# Side-chain replacements in a nanobody against ribosomal protein uS8c

A protein surface that mixes positive charges with exposed nonpolar groups poses a double problem: a binder must find partners for the charges while shielding the oily patches from water. The site considered here, on small ribosomal subunit protein uS8c from Pyropia yezoensis, had this character, with arginine and lysine beside leucine and aromatic rings. All structures and effects on binding below were computed, and none was tested experimentally.

Target sequence: MVVNDTIADMLTRIRNANLARHQIVQVPATKMTCNMATVLKEEGFVQNFEQMGEGIETHLMISLKYNGKNRQPVITALKRISKPGLRVYANHKELPRVLGGLGIALISTSRGVMTDRQARHDGLGGEILCYIW

Starting nanobody (VHH) sequence: QLQLVESGGGLVQPGGSLRLSCEASGFTVRDNDMYWYRQAPGKQRELVAFILDDGEIGYADSVKGRFTISRDNAKNTVYLQMNSLRPEDTAIYYCVTLQISGREVALYWGKGTPVTVSS

Structure prediction before any mutation:
């Protein structure tokens, strides 16, 4: 099957892995999935990630995070926003605030993928990739 | 005015079944992500099942194979069919939707419906 939305595929894989309480999730490695994983790690939503494999089989091994209270996933939910065929953009003044700041929006900007907070601070707008909380 | 009204909870014996309903008003369940969460006594709330605006469905591992989420767009209602109930399913069950108003993204929670599974 051809994957038409690699971002949506990544989010679905993470969501399913968290629901199943897996420690590791594999996703295909692309520049975008690597950039998104970097922000998730920096924001404390995932523990770590490593790129593995070679060629077209290159993938990310993402270490998922659970809190010690009943081992609940740190990532509660993920929602794909901008999609092929219906892209969603915002300038720096219109960037979303997810759950009053408890969550994040991943924004693809001219300086790379970053959170809504960082994009706002830097005065950058961009494509709203997803919400995570 | 947004409203989520859960119903169908109650007391049931282990191995039994219940069907929870969530009637929505002020928005359309077809066009919005809908979630079922639950909160057992003394524990934090946890996600149980979801049906997203594009039709994607998912379940927590602890309920997969036993619970089924569905929706009836004509009745603007989401259902959670719970089969083979266990004592650990005892909780208050909440219907939840993600609401986007301007640039604010927030969860809207129903009042909850209690489910008790006990001998």
């Amino acid at each position: 099957m051809v994957v038409n939305d690699t971002i949506a595929d990544m989010l679905t894989r993470i969501r399913n892995a968290n629901l199943a309480r897996h420690q590791i999730v594999q996703v295909p490695a692309t520049k975008m999935t690597c950039n998104m994983a970097t922000v998730l790690k920096e924001e404390g939503f995932v523990q770590n990630f490593e790129q593995m494999g070679e060629g077209i089989e290159t993938h990310l091994m993402i270490s998922l995070k659970y809190n010690g209270k009943n081992r609940q996933p740190v990532i509660t939910a993920l929602k794909r926003i901008s999609k092929p065929g219906l892209r969603v953009y915002a300038n720096h003044k219109e960037l979303p605030r997810v759950l009053g700041g408890l969550g994040i929006a991943l924004i693809s900007t001219s300086r790379g993928v970053m959170t809504d907070r960082q994009a706002r601070h830097d005065g950058l707008g961009g494509e709203i990739l997803c919400y995570i909380w | 005015q947004l409203q989520l009204v859960e119903s169908g909870g109650g007391l049931v014996q282990p191995g039994g079944s219940l069907r929870l309903s969530c009637e929505a008003s002020g928005f359309t369940v077809r066009d919005n992500d809908m979630y079922w969460y639950r909160q057992a006594p003394g524990k934090q709330r946890e996600l149980v099942a979801f049906i997203l605006d594009d039709g994607e469905i998912g379940y927590a591992d602890s309920v997969k194979g036993r619970f089924t989420i569905s929706r009836d767009n004509a009745k603007n209602t989401v259902y959670l069919q719970m089969n083979s109930l266990r004592p650990e399913d005892t909780a208050i069950y909440y219907c939840v939707t993600l609401q986007i108003s301007g640039r604010e993204v927030a969860l809207y929670w129903g009042k909850g419906t209690p489910v008790t599974v006990s001998s």

Residues were numbered sequentially along each chain, without an antibody numbering scheme. The binder met the target through its framework and its variable loops, CDR1, CDR2 and CDR3. Each candidate was made from, and compared with, the best sequence so far, called the working design.

## D33E and L98V

The candidate combining D33E in CDR1 with L98V in CDR3 ranked far worse than the start. Binder D33 had formed a salt bridge with K79 on a target strand, while binder L98 lay against target K79 and W133. The new sequence could not be placed reliably. A longer acid may have misaligned the charge pair, or a shorter nonpolar side chain may have left a gap.

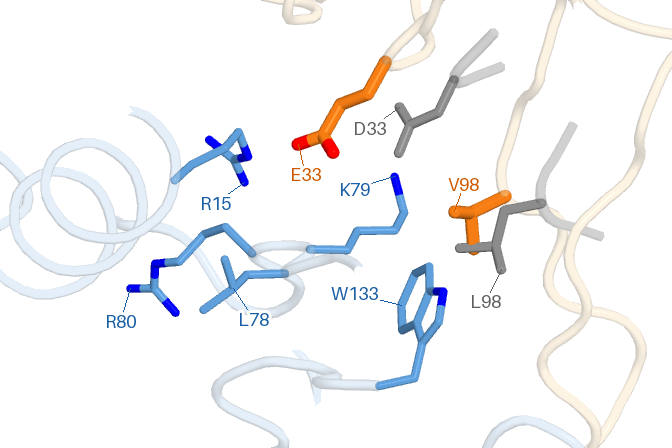
D33E and L98V, with old side chains in gray, new ones in orange, and target residues including K79 and W133 in blue. Only one of the repeated predictions is pictured each time, with dashes for its possible hydrogen bonds; the description keeps to bonds found in a majority of the models.

## L107I

With L107I in CDR3, the nanobody was predicted to bind much more weakly. The leucine had nestled against target L99 and W133, whereas isoleucine gave no dependable model of the complex. Since isoleucine is the same size but branches nearer the backbone, shape probably mattered here.

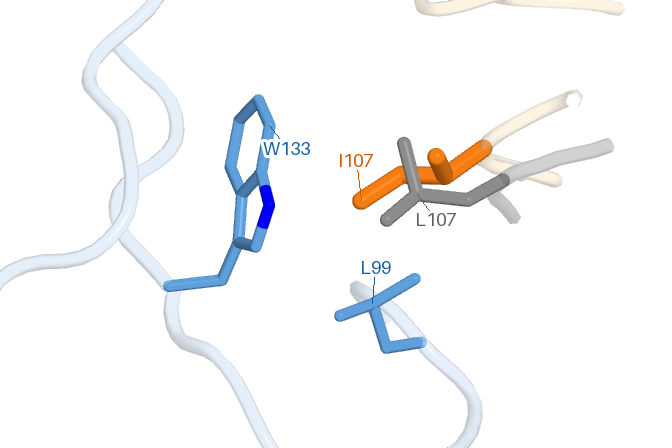
Binder L107I beside target L99 and W133.

## R103S

The CDR3 replacement R103S left the ranking essentially unchanged and was not kept. Serine removed a positive charge close to target R97 and preserved the backbone-to-backbone hydrogen bond with that residue. Such a bond needs no particular side chain, which may explain the tolerance.

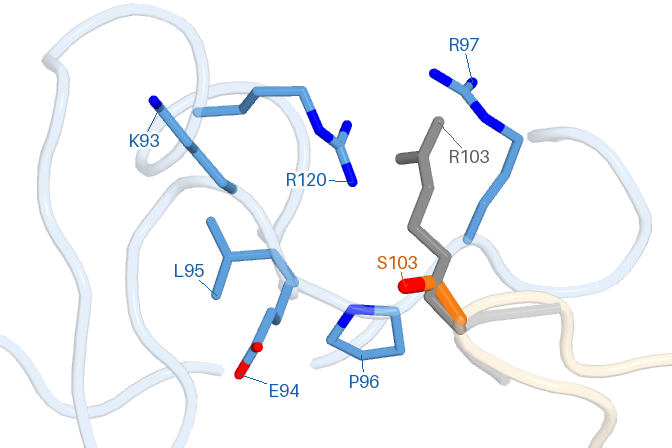
Binder R103S with target K93 through R97 and R120.

## D33S

On its own, D33S ranked far worse. Aspartate had both packed against target K79 and paired with its charge, something a small, neutral serine cannot reproduce. The candidate's binding geometry was uncertain, but loss of that salt bridge was a plausible cause.

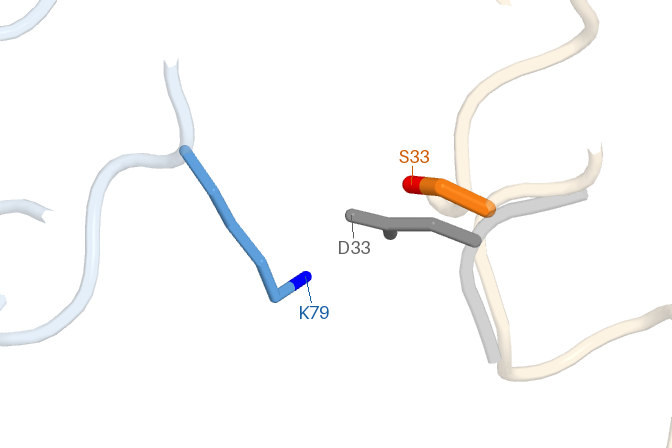
Binder D33S next to target K79.

## S101R and A106P

Predicted binding stayed about level when S101R and A106P entered CDR3 together. Binder position 101 had no persistent target contact with either side chain, and proline, like alanine, only grazed target L99. A hydrogen bond appeared between binder R103 and the backbone of target K93, without evident benefit. Neither replacement was carried forward.

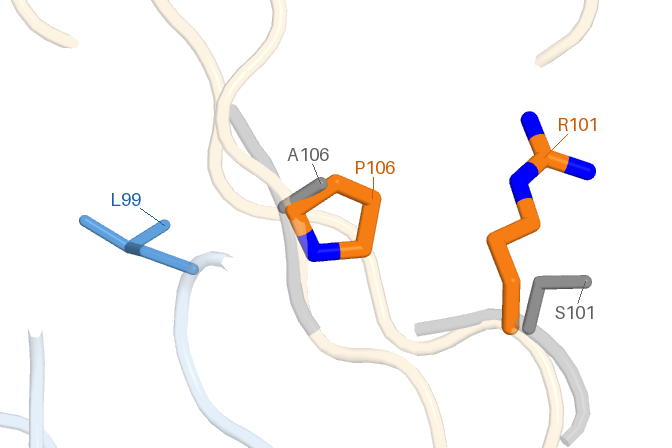
Binder S101R and A106P, shown with target L99.

## L107M

The L107M candidate ranked far worse than the working design. Leucine's packing against target L99 and W133 gave way to a complex too uncertain to interpret. Methionine is also hydrophobic, but its unbranched, flexible chain may have fitted this surface poorly.

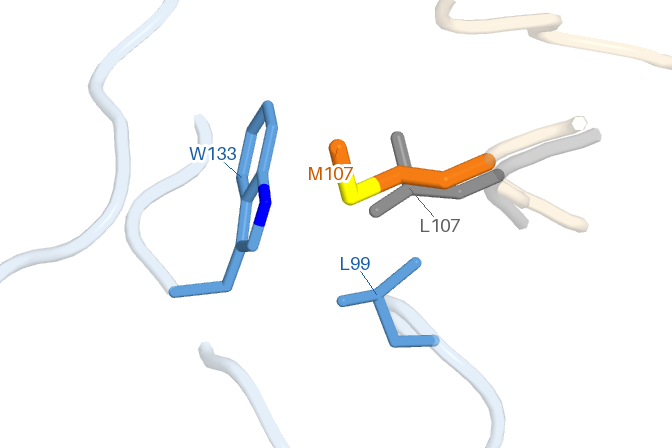
Binder L107M near target L99 and W133.

## L107Y

Much weaker binding was predicted for L107Y as well. No trustworthy arrangement emerged with a bulky, hydroxyl-bearing ring where leucine had met target L99 and W133. Size alone could not account for the isoleucine and methionine results, so a need for leucine's particular shape was the simpler inference.

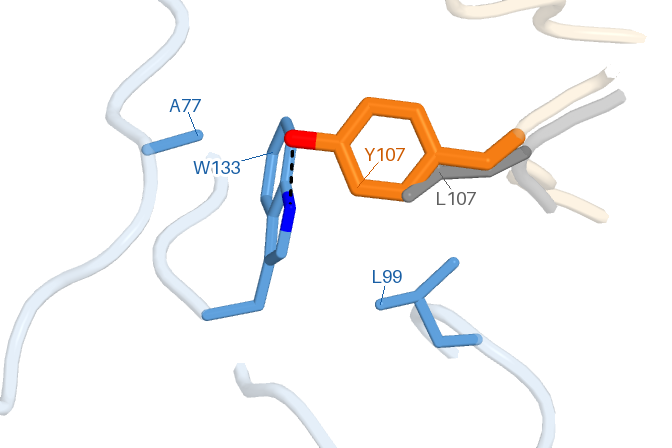
Binder L107Y with target A77, L99 and W133.

## Y35N and L52F

Pairing Y35N in CDR1 with L52F in CDR2 made the ranking far worse. Binder Y35 had only brushed target W133, as binder L52 had target R15, and the candidate had no well-defined placement. Those light contacts did not explain so large a loss.

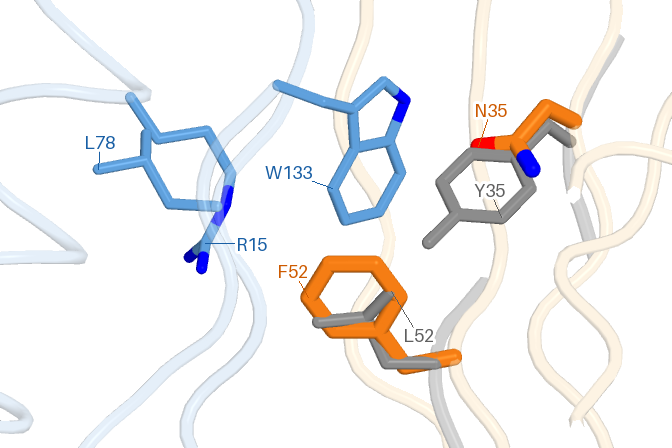
Binder Y35N and L52F with target R15, L78 and W133.

## E56W and E104Y

The candidate carrying E56W in CDR2 and E104Y in CDR3 was predicted to bind more weakly. Binder E56 had hydrogen-bonded to T12 and formed a salt bridge with R15 on a target helix, while binder E104 had paired with target R97. Where the new rings would sit remained unclear. Removing acids opposite arginines was a likely cost, though the effects of the two replacements could not be separated.

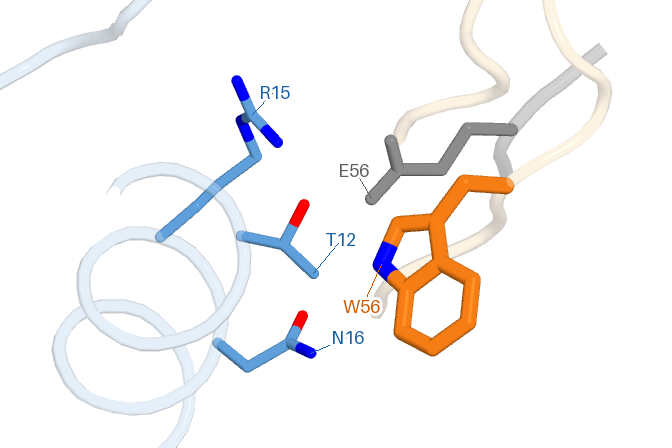
Binder E56W beside target T12, R15 and N16.

## D53Y and Y59F

Together, the CDR2 replacements D53Y and Y59F ranked worse. Binder D53 had joined D33 in pairing with target K79, whereas binder Y59 had only skimmed target L19. Losing the acid seemed the likelier cause, but neither replacement was isolated and the resulting model was unreliable.

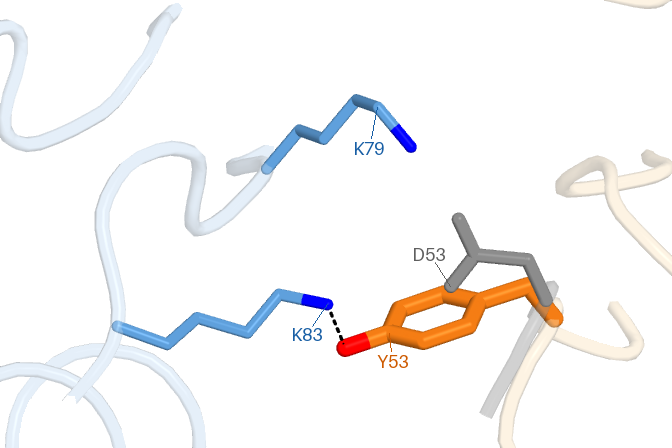
Binder D53Y with target K79 and K83.

## I100S

The CDR3 replacement I100S ranked better, and this candidate succeeded the start as the working design. Isoleucine had rested against target Y131, while serine made no lasting contact with the target. The contacts therefore did not explain the gain. A small polar residue may have suited the loop's conformation or its exposure to water.

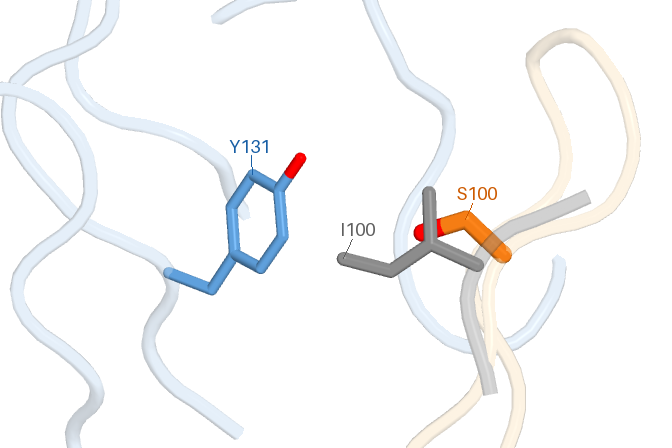
Binder I100S near target Y131.

## A106L

Adding A106L made no appreciable difference to predicted binding, so the working design kept alanine. Alanine had lightly touched target L99, and leucine added only a glancing approach to target G100. The extra nonpolar surface apparently found little to cover.

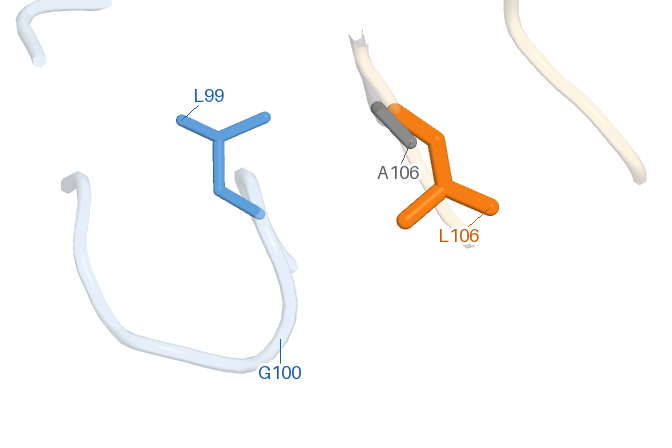
Binder A106L alongside target L99 and G100.

## F50W

In CDR2, F50W ranked worse. Tryptophan packed against target R15 and L19, as phenylalanine had. Elsewhere, binder D54 gained a salt bridge with target K83, but binder framework residue Y37 lost its packing against target T76. The larger ring may have shifted the nanobody enough to make this an unfavorable exchange.

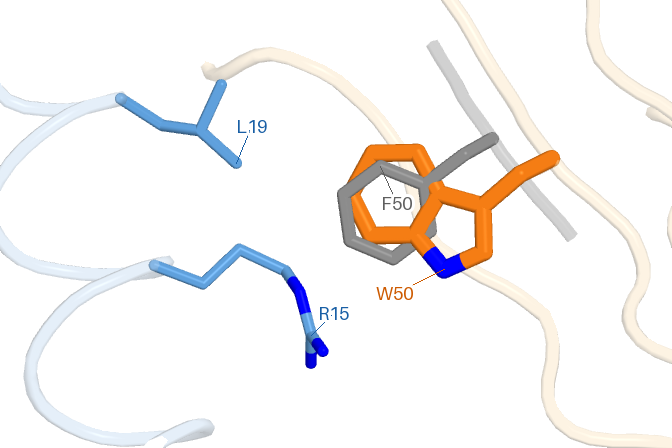
Binder F50W with target R15 and L19.

## A106Y and L107W

A far worse ranking followed the paired replacements A106Y and L107W. Binder A106 had made only marginal contact with target L99, while binder L107 had fitted against target L99 and W133. The candidate yielded no credible docking arrangement. This agreed with the other losses on replacing L107, although tyrosine could also have contributed.

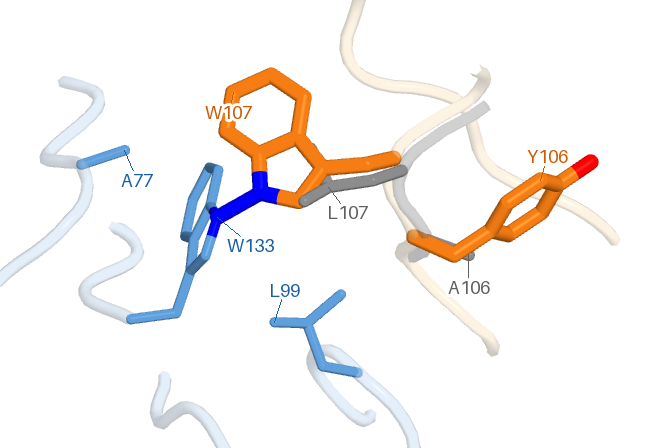
Binder A106Y and L107W with target A77, L99 and W133.

## F50H

The F50H candidate was predicted to bind more tightly, and the replacement joined I100S in the working design. Histidine retained the packing against target R15 but gave up that against target L19. Considered alongside tryptophan, this suggested that a smaller, more polar ring was easier to accommodate beside the arginine.

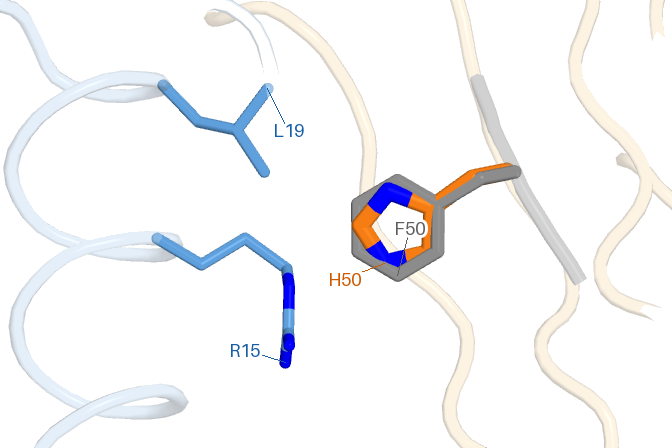
Binder F50H beside target R15 and L19.

## Y59E and A106L

Combined, Y59E and A106L ranked better, and both were carried forward. Before and after, binder position 59 merely grazed target L19, and position 106 target L99. Elsewhere, binder E46 gained a hydrogen bond to target Q72, while binder R103 gained one to the backbone of target K93 and no longer lay near the like charges of target R97 and R120.

Added negative charge may have suited this basic surface. The earlier neutral result for A106L pointed toward Y59E, but it preceded F50H, and Y59E was never examined alone.

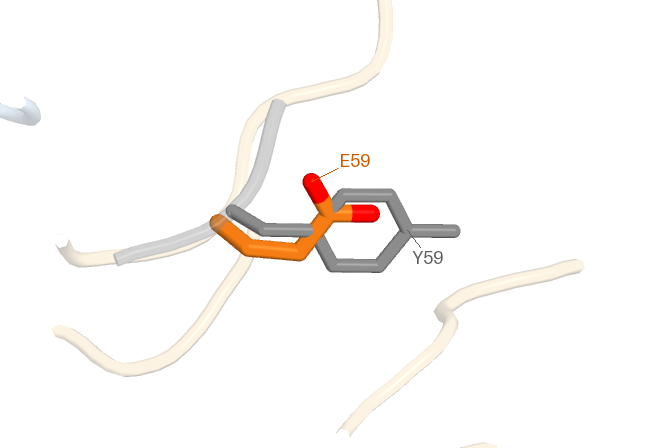
Binder Y59E, with no target residue near enough to be drawn.

## The design with F50H, Y59E, I100S and A106L

The best design overall carried F50H, Y59E, I100S and A106L. It ranked far better than the start, and its interface was modeled with confidence.

Final sequence: QLQLVESGGGLVQPGGSLRLSCEASGFTVRDNDMYWYRQAPGKQRELVAHILDDGEIGEADSVKGRFTISRDNAKNTVYLQMNSLRPEDTAIYYCVTLQSSGREVLLYWGKGTPVTVSS

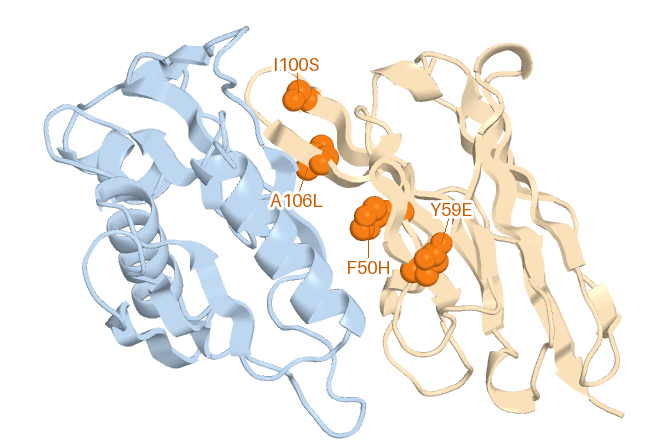
The whole final complex, with the target in pale blue, the binder in pale orange, and side chains differing from the start as orange spheres.

## What the predictions favored

The predictions favored acidic side chains facing the target's positive charges. In the final model, binder D33 and D53 paired with target K79, binder E56 with target R15, binder E104 with target R97, and binder E46 with target R21. The evidence was most direct for aspartate at position 33.

Nonpolar packing centered on binder L107, against target L99 and W133, and binder L98, also against W133. Binder V105 packed against target V98 and Y131, and the backbones of binder R103 and V105 hydrogen-bonded to the target loop bearing R97 and L99. In the framework, Y37 met target T76, and D61 met target L19 and A20. Binder Y37, E46, D61 and V105 were never varied, so their importance was inferred from contacts alone.

Histidine was preferred at binder position 50 and serine at 100, with E59 and L106 favored as a pair. The changes to avoid were exchanging the salt-bridging acids for neutral residues, enlarging the ring at position 50, and replacing leucine at 107, even with a close chemical relative.